Q: How can a small helical binder cover an oily patch while accommodating both the acidic and the basic side chains around it? That is the problem posed by this PAS domain-containing protein from Nisaea.

Target: MTRLHDFIGEAIAYWEGLSDGSGAPQRAAFDPVDIPRLLPYIVFFDVLDGGCDFRFRVIGEKVRSVFFENYTGRTLLSLAHVEPDGPLVRTFRKAVASRAPVREPVEYVGPDSEVVKHDEVVLPFANKAGAVTHLAVIVVLAQRRSGTGRN

Starting binder: MPSEEEYYKELSKLLKAFVKEEGVPKDPNNPDFRRFKRFRKKYSGLGEAGKEFESALKIVYEIKKALKQ

The predicted pose of the binder on its target:
């Protein structure tokens, strides 16, 4: 009876609906009012220097609550727990290079010891020249809690 | 009790109506403020709909600002 909402699937479907078939949607087509269910789970990034680094611009409340601190304005590589060529950075750079969604599991690093699963999708958005300038990341977390968790 | 799908559809409509505003208006004579109050009352059974709307609106504004850079 209980069904978990497929936030990742919803995010990919929204992104695909914006595409004109030529790669990543133009950033002008992204309208966050159309995805209100996803907004608490979003992390929105600037892409810096063609994918050399990424700046946190927006962090949804459900994601912020499981981070060590508010990373808004920080760059990804400025965070002590982020390895410069680790899986997280490689996933973001893969989204930039491929101009397509990337869904690869990433290990959770944060203060909430009850988080057991971290699933995400990285959605690229491009300027008119086709360069990816922003990433919308939808982050879904599963937690092990007595009475609520099943894993 | 309204369905979750109805709720998010109405939340999207409310966000679209407020996207031209710079935050939630506090003027009781503002028609958008009255619309926000009706939304909050209608969906009070689904938790804190007013707080969810305000949080979503802030996220929308911040994303739109980021997209202009």
């Amino acid at each position: 009876m209980t069904r978990l909402h497929d936030f990742i699937g919803e995010a990919i479907a929204y992104w695909e609906g914006l595409s004109d078939g030529s790669g990543a949607p133009q950033r002008a087509a992204f309208d966050p009012v159309d995805i209100p269910r996803l907004l608490p789970y979003i992390v929105f990034f600037d892409v810096l220097d063609g994918g050399c680094d990424f700046r946190f611009r927006v962090i949804g409340e459900k994601v912020r609550s499981v981070f060590f601190e508010n990373y808004t304005g920080r760059t990804l590589l400025s965070l002590a727990h982020v390895e410069p060529d680790g899986p997280l950075v490689r996933t973001f750079r893969k989204a930039v290079a491929s101009r397509a969604p990337v869904r690869e599991p990433v290990e959770y690093v944060g203060p909430d010891s009850e988080v057991v699963k971290h699933d995400e999708v990285v959605l690229p958005f491009a300027n008119k020249a086709g360069a990816v300038t922003h990433l919308a990341v939808i982050v879904v977390l599963a937690q092990r809690r007595s009475g609520t968790g099943r894993n | 009790m309204p369905s979750e799908e109805e709720y998010y559809k109405e939340l999207s409509k409310l966000l679209k109506a407020f996207v031209k505003e710079e935050g939630v208006p506090k003027d009781p004579n503002n028609p958008d403020f009255r619309r926000f109050k009706r939304f909050r009352k209608k969906y009070s059974g689904l938790g804190e709909a007013g707080k969810e709307f305000e949080s979503a609106l802030k996220i929308v504004y911040e994303i739109k600002k980021a997209l202009k850079q």

A: Changing the binder's side chains and following which target residues they touch offers clues. All structures and outcomes here are computed predictions, plausible but untested.

Q: Binder Tyr8 touches target Pro36 and Arg37, Ser12 hydrogen-bonds to target Val33's backbone, and Ile63 sits among target Phe30, Pro32, Ile42, Phe44 and Val58. How does p.Tyr8Asp/p.Ser12Tyr/p.Ile63Arg stack up against the starting baseline?

A: Far behind in predicted binding. No reliable placement emerges; burying arginine's charge is one possible cause.

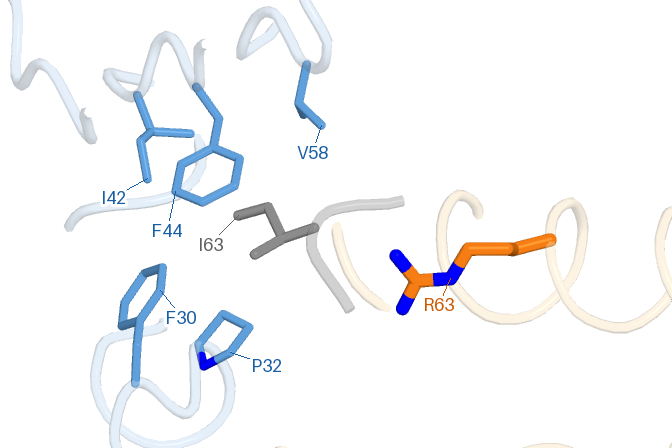
Binder p.Ile63Arg overlaid on the earlier pose, with the old side chain gray, the new orange, and target Phe30, Pro32, Ile42, Phe44 and Val58 blue. Each close-up shows one of several predicted models, with close polar atoms joined by dashes; the text goes by what most predictions agree on, which may be fewer bonds.

Q: Leu11 touches target Pro36, Asn29 has no steady partner, and Lys65 grazes target Arg57. Is p.Leu11Lys/p.Asn29Asp/p.Lys65Glu beneficial?

A: No, it is predicted to be inconsequential. Lys11 keeps the proline contact, probably through its hydrocarbon stem.

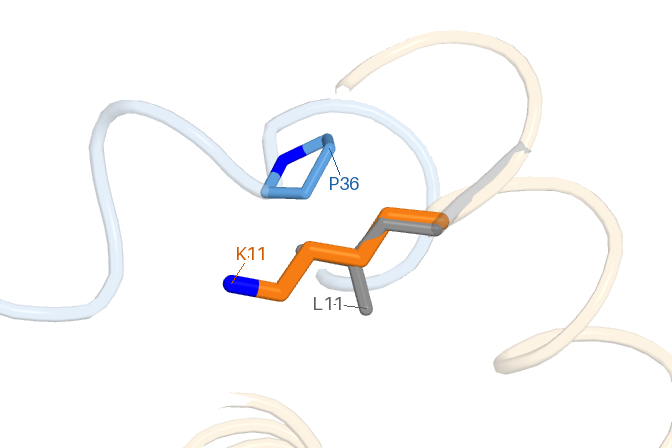
Binder p.Leu11Lys beside target Pro36.

Q: Tyr8 and Ser12 meet target Pro36, and Glu62 meets target Val58. How's binding affected by p.Tyr8Glu/p.Ser12Thr/p.Glu62Asp?

A: Very negatively, in the model. Glu8 pairs with target Arg37 but leaves Pro36, Thr12 loses the backbone hydrogen bond, and Asp62 hardly reaches Val58. The salt bridge apparently cannot replace a close fit.

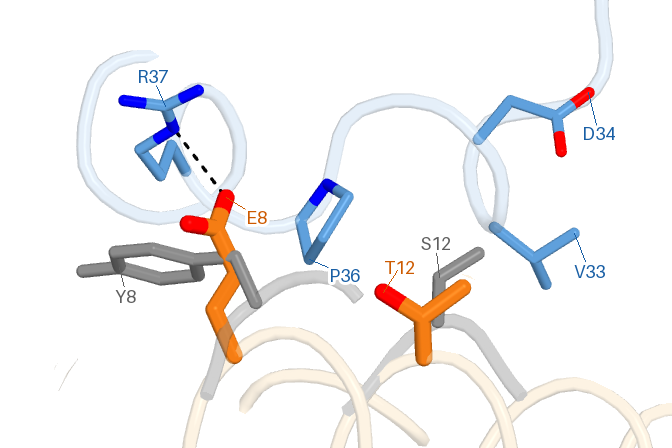
Binder p.Tyr8Glu/p.Ser12Thr with target Val33, Asp34, Pro36 and Arg37.

Q: Glu4 brushes target Arg37, Ile63 fills the oily patch, and Leu67 rests on target Arg27, Phe30 and Phe44. How does p.Glu4Leu/p.Ile63Ala/p.Leu67Lys compare with the baseline?

A: It is predicted far behind. Ala63 and Lys67 make hydrogen bonds but abandon both target phenylalanines, suggesting that too little nonpolar surface is buried.

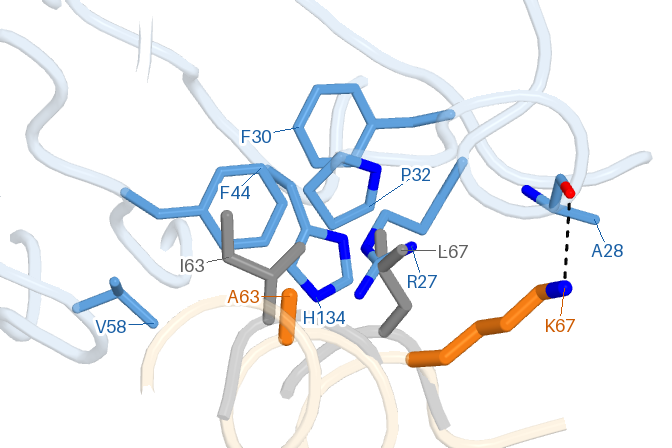
Binder p.Ile63Ala/p.Leu67Lys with target Arg27, Ala28, Phe30, Pro32 and Phe44.

Q: Beyond Ile63 in its patch, Ala66 touches target Phe44, Arg57 and His134, and Gln69 bonds to target Arg27 and Arg57. Does p.Ile63Met/p.Ala66Leu/p.Gln69Asn help?

A: No, it is computed to be detrimental. Met63 keeps its neighbours, but Leu66 loses a backbone hydrogen bond to His134 and Asn69 misses Arg57, which may explain the decline.

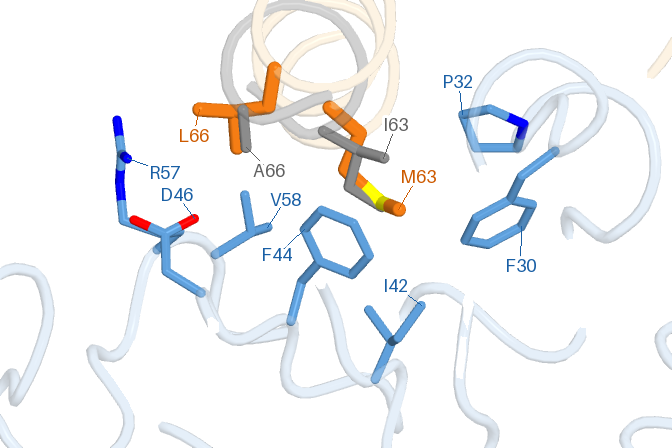
Binder p.Ile63Met/p.Ala66Leu with target Phe30, Phe44, Arg57 and Val58.

Q: Leu11 touches target Pro36, binder Asp32 has no steady partner, and Glu62 touches target Val58. How's binding affected by p.Leu11Lys/p.Asp32Ala/p.Glu62Gln?

A: Positively, by prediction, and this becomes the baseline. The changed residues' contacts stay the same, so they do not explain the gain, and no single change can be credited.

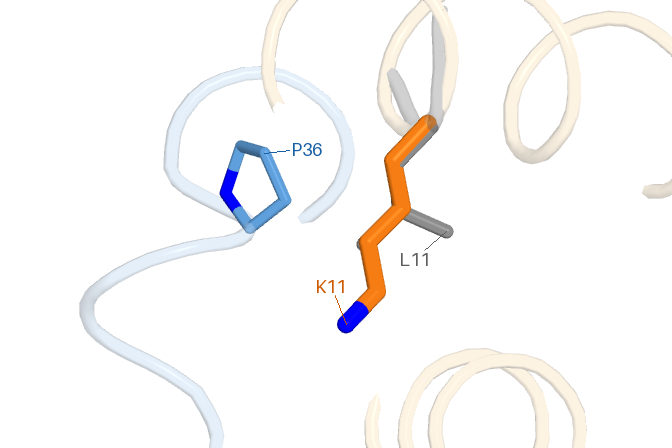
Binder p.Leu11Lys against target Pro36.

Q: Lys11 now meets target Pro36, while Ile63 and Leu67 cover the target phenylalanines. Where does p.Lys11Ile/p.Ile63Thr/p.Leu67Thr stand?

A: Behind the baseline in modelled binding. Both threonines hydrogen-bond to target Arg27, but neither reaches Phe44. They are probably too small and polar.

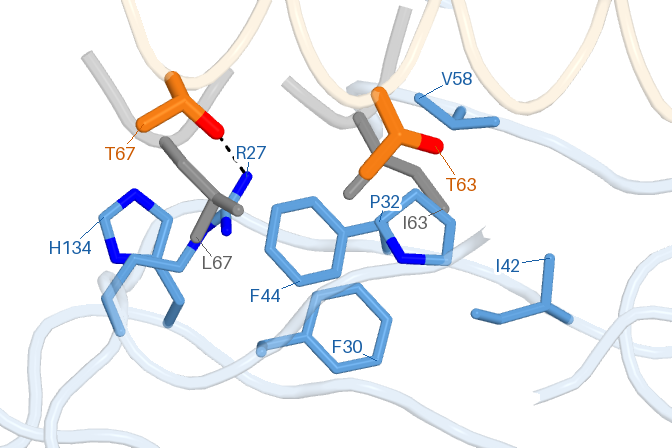
Binder p.Ile63Thr/p.Leu67Thr with target Arg27, Phe30, Pro32 and Phe44.

Q: Tyr8 lies on target Pro36 and Arg37, Leu15 on target Val33, and Ile59 on target Leu39 and Val58. Is p.Tyr8Met/p.Leu15Trp/p.Ile59Thr beneficial?

A: No, the predicted harm is large. Trp15 gains contacts, but Met8 leaves Pro36, Thr59 leaves Val58, and binder Glu4 and Glu5 lose their salt bridges to Arg37. The bulky indole may displace the first helix.

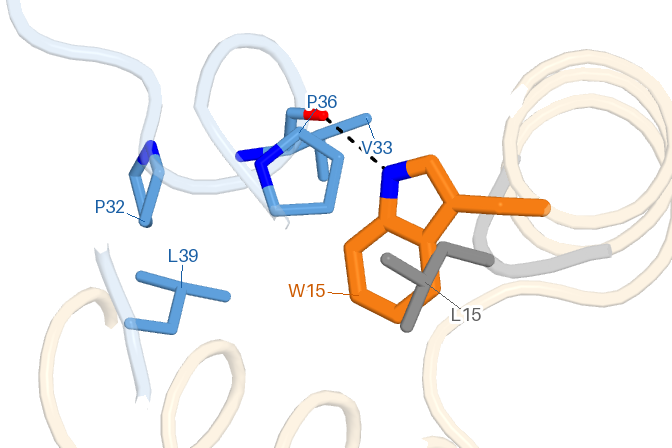
Binder p.Leu15Trp, with the old binder overlaid on the new pose, near target Pro32, Val33, Pro36 and Leu39.

Q: Lys11, Leu15 and Ala66 touch target Pro36, Val33 and Phe44, respectively. What does p.Lys11Tyr/p.Leu15Trp/p.Ala66Ile do to binding?

A: It is expected to weaken it greatly. Both aromatics hydrogen-bond to the target backbone, yet the bridges to target Arg37 and the bond to target His134 vanish. Added bulk may again disturb the seating.

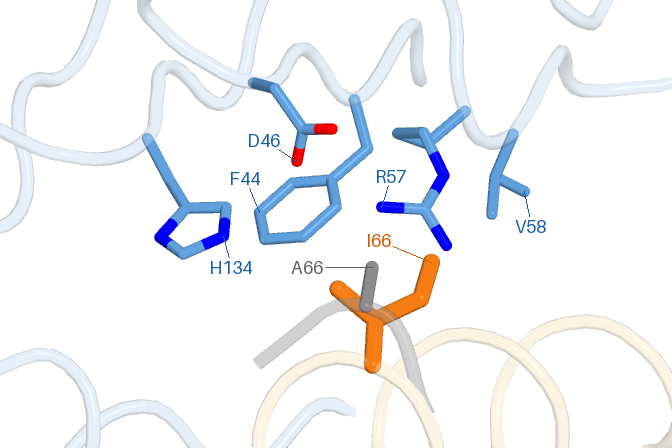
Binder p.Ala66Ile with target Phe44, Asp46, Arg57, Val58 and His134.

Q: Ser12 bonds to target Val33, Lys16 pairs with target Asp34, and Leu67 covers target Phe30 and Phe44. How does p.Ser12Glu/p.Lys16Asn/p.Leu67Gln stack up?

A: Far behind, the model predicts. Asn16 loses the salt bridge while Glu12 approaches Asp34, probably replacing attraction with repulsion. Gln67 trades some packing for bonds to the target backbone.

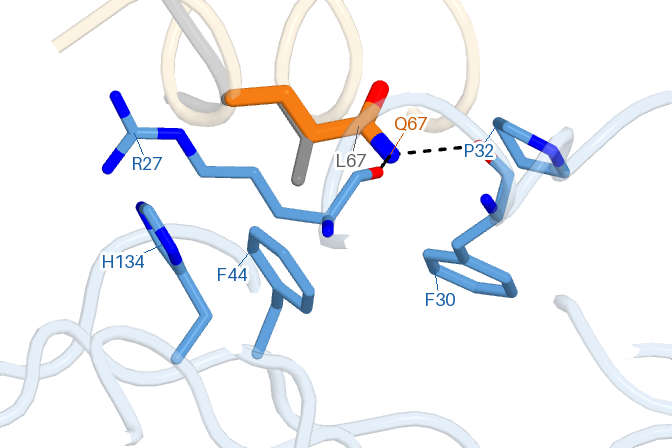
Binder p.Leu67Gln with target Arg27, Phe30 and Phe44.

Q: Lys11 touches target Pro36, whereas binder Phe33 and Arg34 make no lasting target contact. Is p.Lys11Met/p.Phe33Tyr/p.Arg34Gln an advantage?

A: No, predicted binding is about level. Met11 still meets Pro36, which seems to accept various hydrocarbon stems.

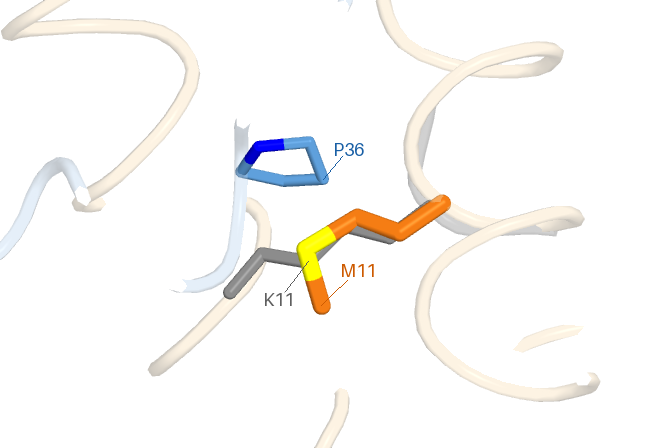
Binder p.Lys11Met beside target Pro36.

Q: Glu5 pairs with target Arg37, Ser55 hydrogen-bonds to target Glu61, and Ile59 spans target Leu39 and Val58. How's binding affected by p.Glu5Gln/p.Ser55Asn/p.Ile59Asn?

A: Very negatively, as computed. Both polar links disappear, and Asn59 keeps only Leu39. An amide probably suits that oily spot poorly, though its share is uncertain.

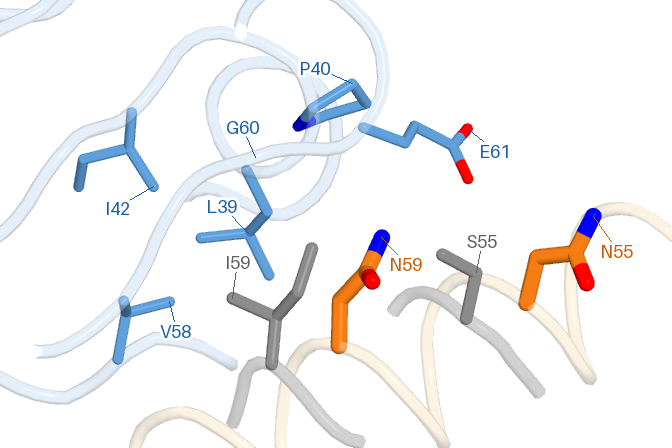
Binder p.Ser55Asn/p.Ile59Asn with target Leu39, Val58 and Glu61.

Q: Glu4 pairs with target Arg37, Tyr8 covers it and Pro36, and Leu67 meets the target phenylalanines. How does p.Glu4Arg/p.Tyr8Thr/p.Leu67Ala compare?

A: It trails far behind in predicted binding. The Arg37 bridges go, Thr8 misses Pro36, and Ala67 retains only target Arg27. The shorter side chains likely leave nonpolar surface exposed.

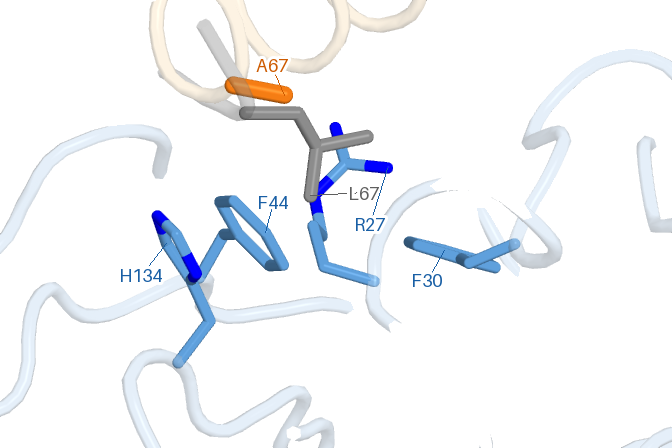
Binder p.Leu67Ala with target Arg27, Phe30, Phe44 and His134.

Q: Glu5 pairs with target Arg37, Ile59 touches target Leu39 and Val58, and Ala66 nestles against target Phe44 and Arg57. Is p.Glu5Asp/p.Ile59Met/p.Ala66Glu beneficial?

A: No, it is modelled as detrimental. Asp5 and Met59 keep those partners. Glu66 pairs with Arg57 but leaves Phe44 and approaches target Asp46, where repulsion may outweigh the gain.

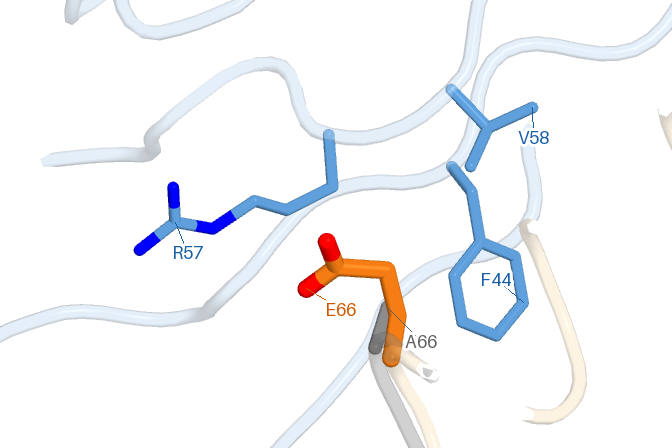
Binder p.Ala66Glu with target Phe44, Arg57 and Val58.

Q: Glu5 engages target Arg37, Ser12 bonds to target Val33, and Val60 sits against target Pro32 and Val33. How does binding respond to p.Glu5Gln/p.Ser12Tyr/p.Val60Trp?

A: Very poorly, by prediction. There is no dependable arrangement to read contacts from, but large rings may not fit these close quarters.

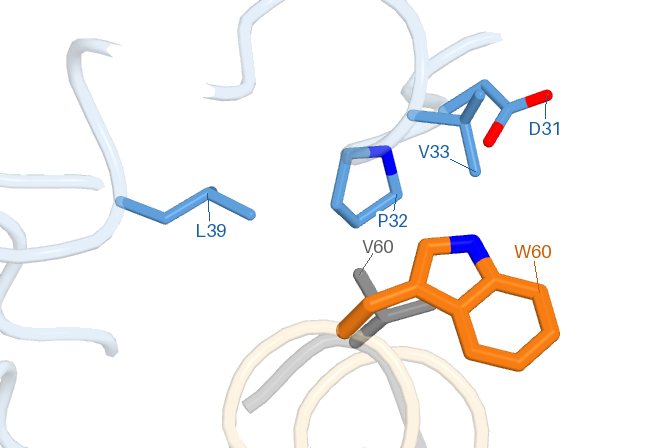
Binder p.Val60Trp with target Asp31, Pro32, Val33 and Leu39.

Q: Gly45 has no steady partner, Ser55 bonds to target Glu61, and Ala56 grazes target Leu39. How does p.Gly45Pro/p.Ser55Gln/p.Ala56Asn stack up?

A: Ahead in predicted binding, so it becomes the baseline. Gln55 lies against Glu61, and Asn56 reaches target Pro36 and Leu39. Wider coverage may help, though Pro45 could also contribute indirectly.

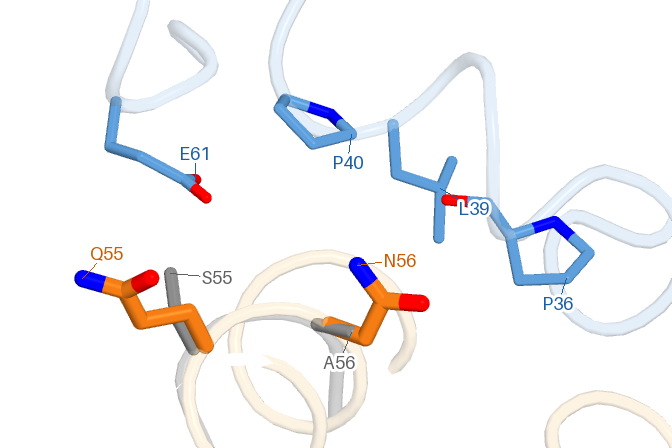
Binder p.Ser55Gln/p.Ala56Asn with target Pro36, Leu39, Pro40 and Glu61.

Q: Lys11 and Asn56 both touch target Pro36, and Gln62 touches target Val58. Does reverting them, with p.Lys11Leu/p.Asn56Ala/p.Gln62Glu, help?

A: No, it is predicted to hurt. Leu11 and Glu62 keep their partners, but Ala56 loses Pro36 and scarcely reaches target Leu39. Reduced coverage or a more negative charge could be responsible.

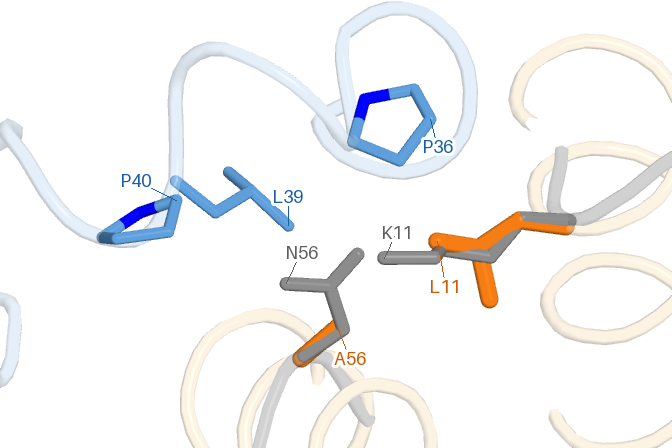
Binder p.Lys11Leu/p.Asn56Ala with target Pro36, Leu39 and Pro40.

Q: Which design comes out best?

A: The one carrying p.Leu11Lys/p.Asp32Ala/p.Glu62Gln and p.Gly45Pro/p.Ser55Gln/p.Ala56Asn. Its predicted binding is far better than the start's, and its interface is confidently modelled.

Final binder: MPSEEEYYKEKSKLLKAFVKEEGVPKDPNNPAFRRFKRFRKKYSPLGEAGKEFEQNLKIVYQIKKALKQ

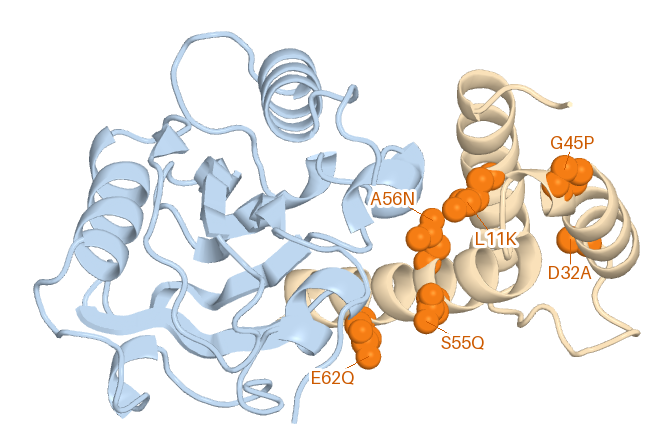
The final complex, with the target pale blue, the binder pale orange, and side chains differing from the start as orange spheres.

Q: What does this target want from a binder?

A: The predictions favor an aliphatic core on the binder's third helix: Ile63 and Leu67 over target Phe30 and Phe44, supported by Ile59, Val60 and a small Ala66. On the first helix, they favor Tyr8 over target Pro36 and Arg37, compact Ser12 and medium-sized Leu15 at target Val33, and positive Lys16 facing target Asp34. Binder Lys64 pairs with target Asp31, neutral amides at 55, 56 and 62 suit the rim, and position 11 appears tolerant.

Because the changes come in groups, these preferences are inferences. Still, the predictions argue against small or polar replacements at binder positions 59, 63 and 67, extra bulk at 12, 15, 60 or 66, and acids near target Asp34 or Asp46.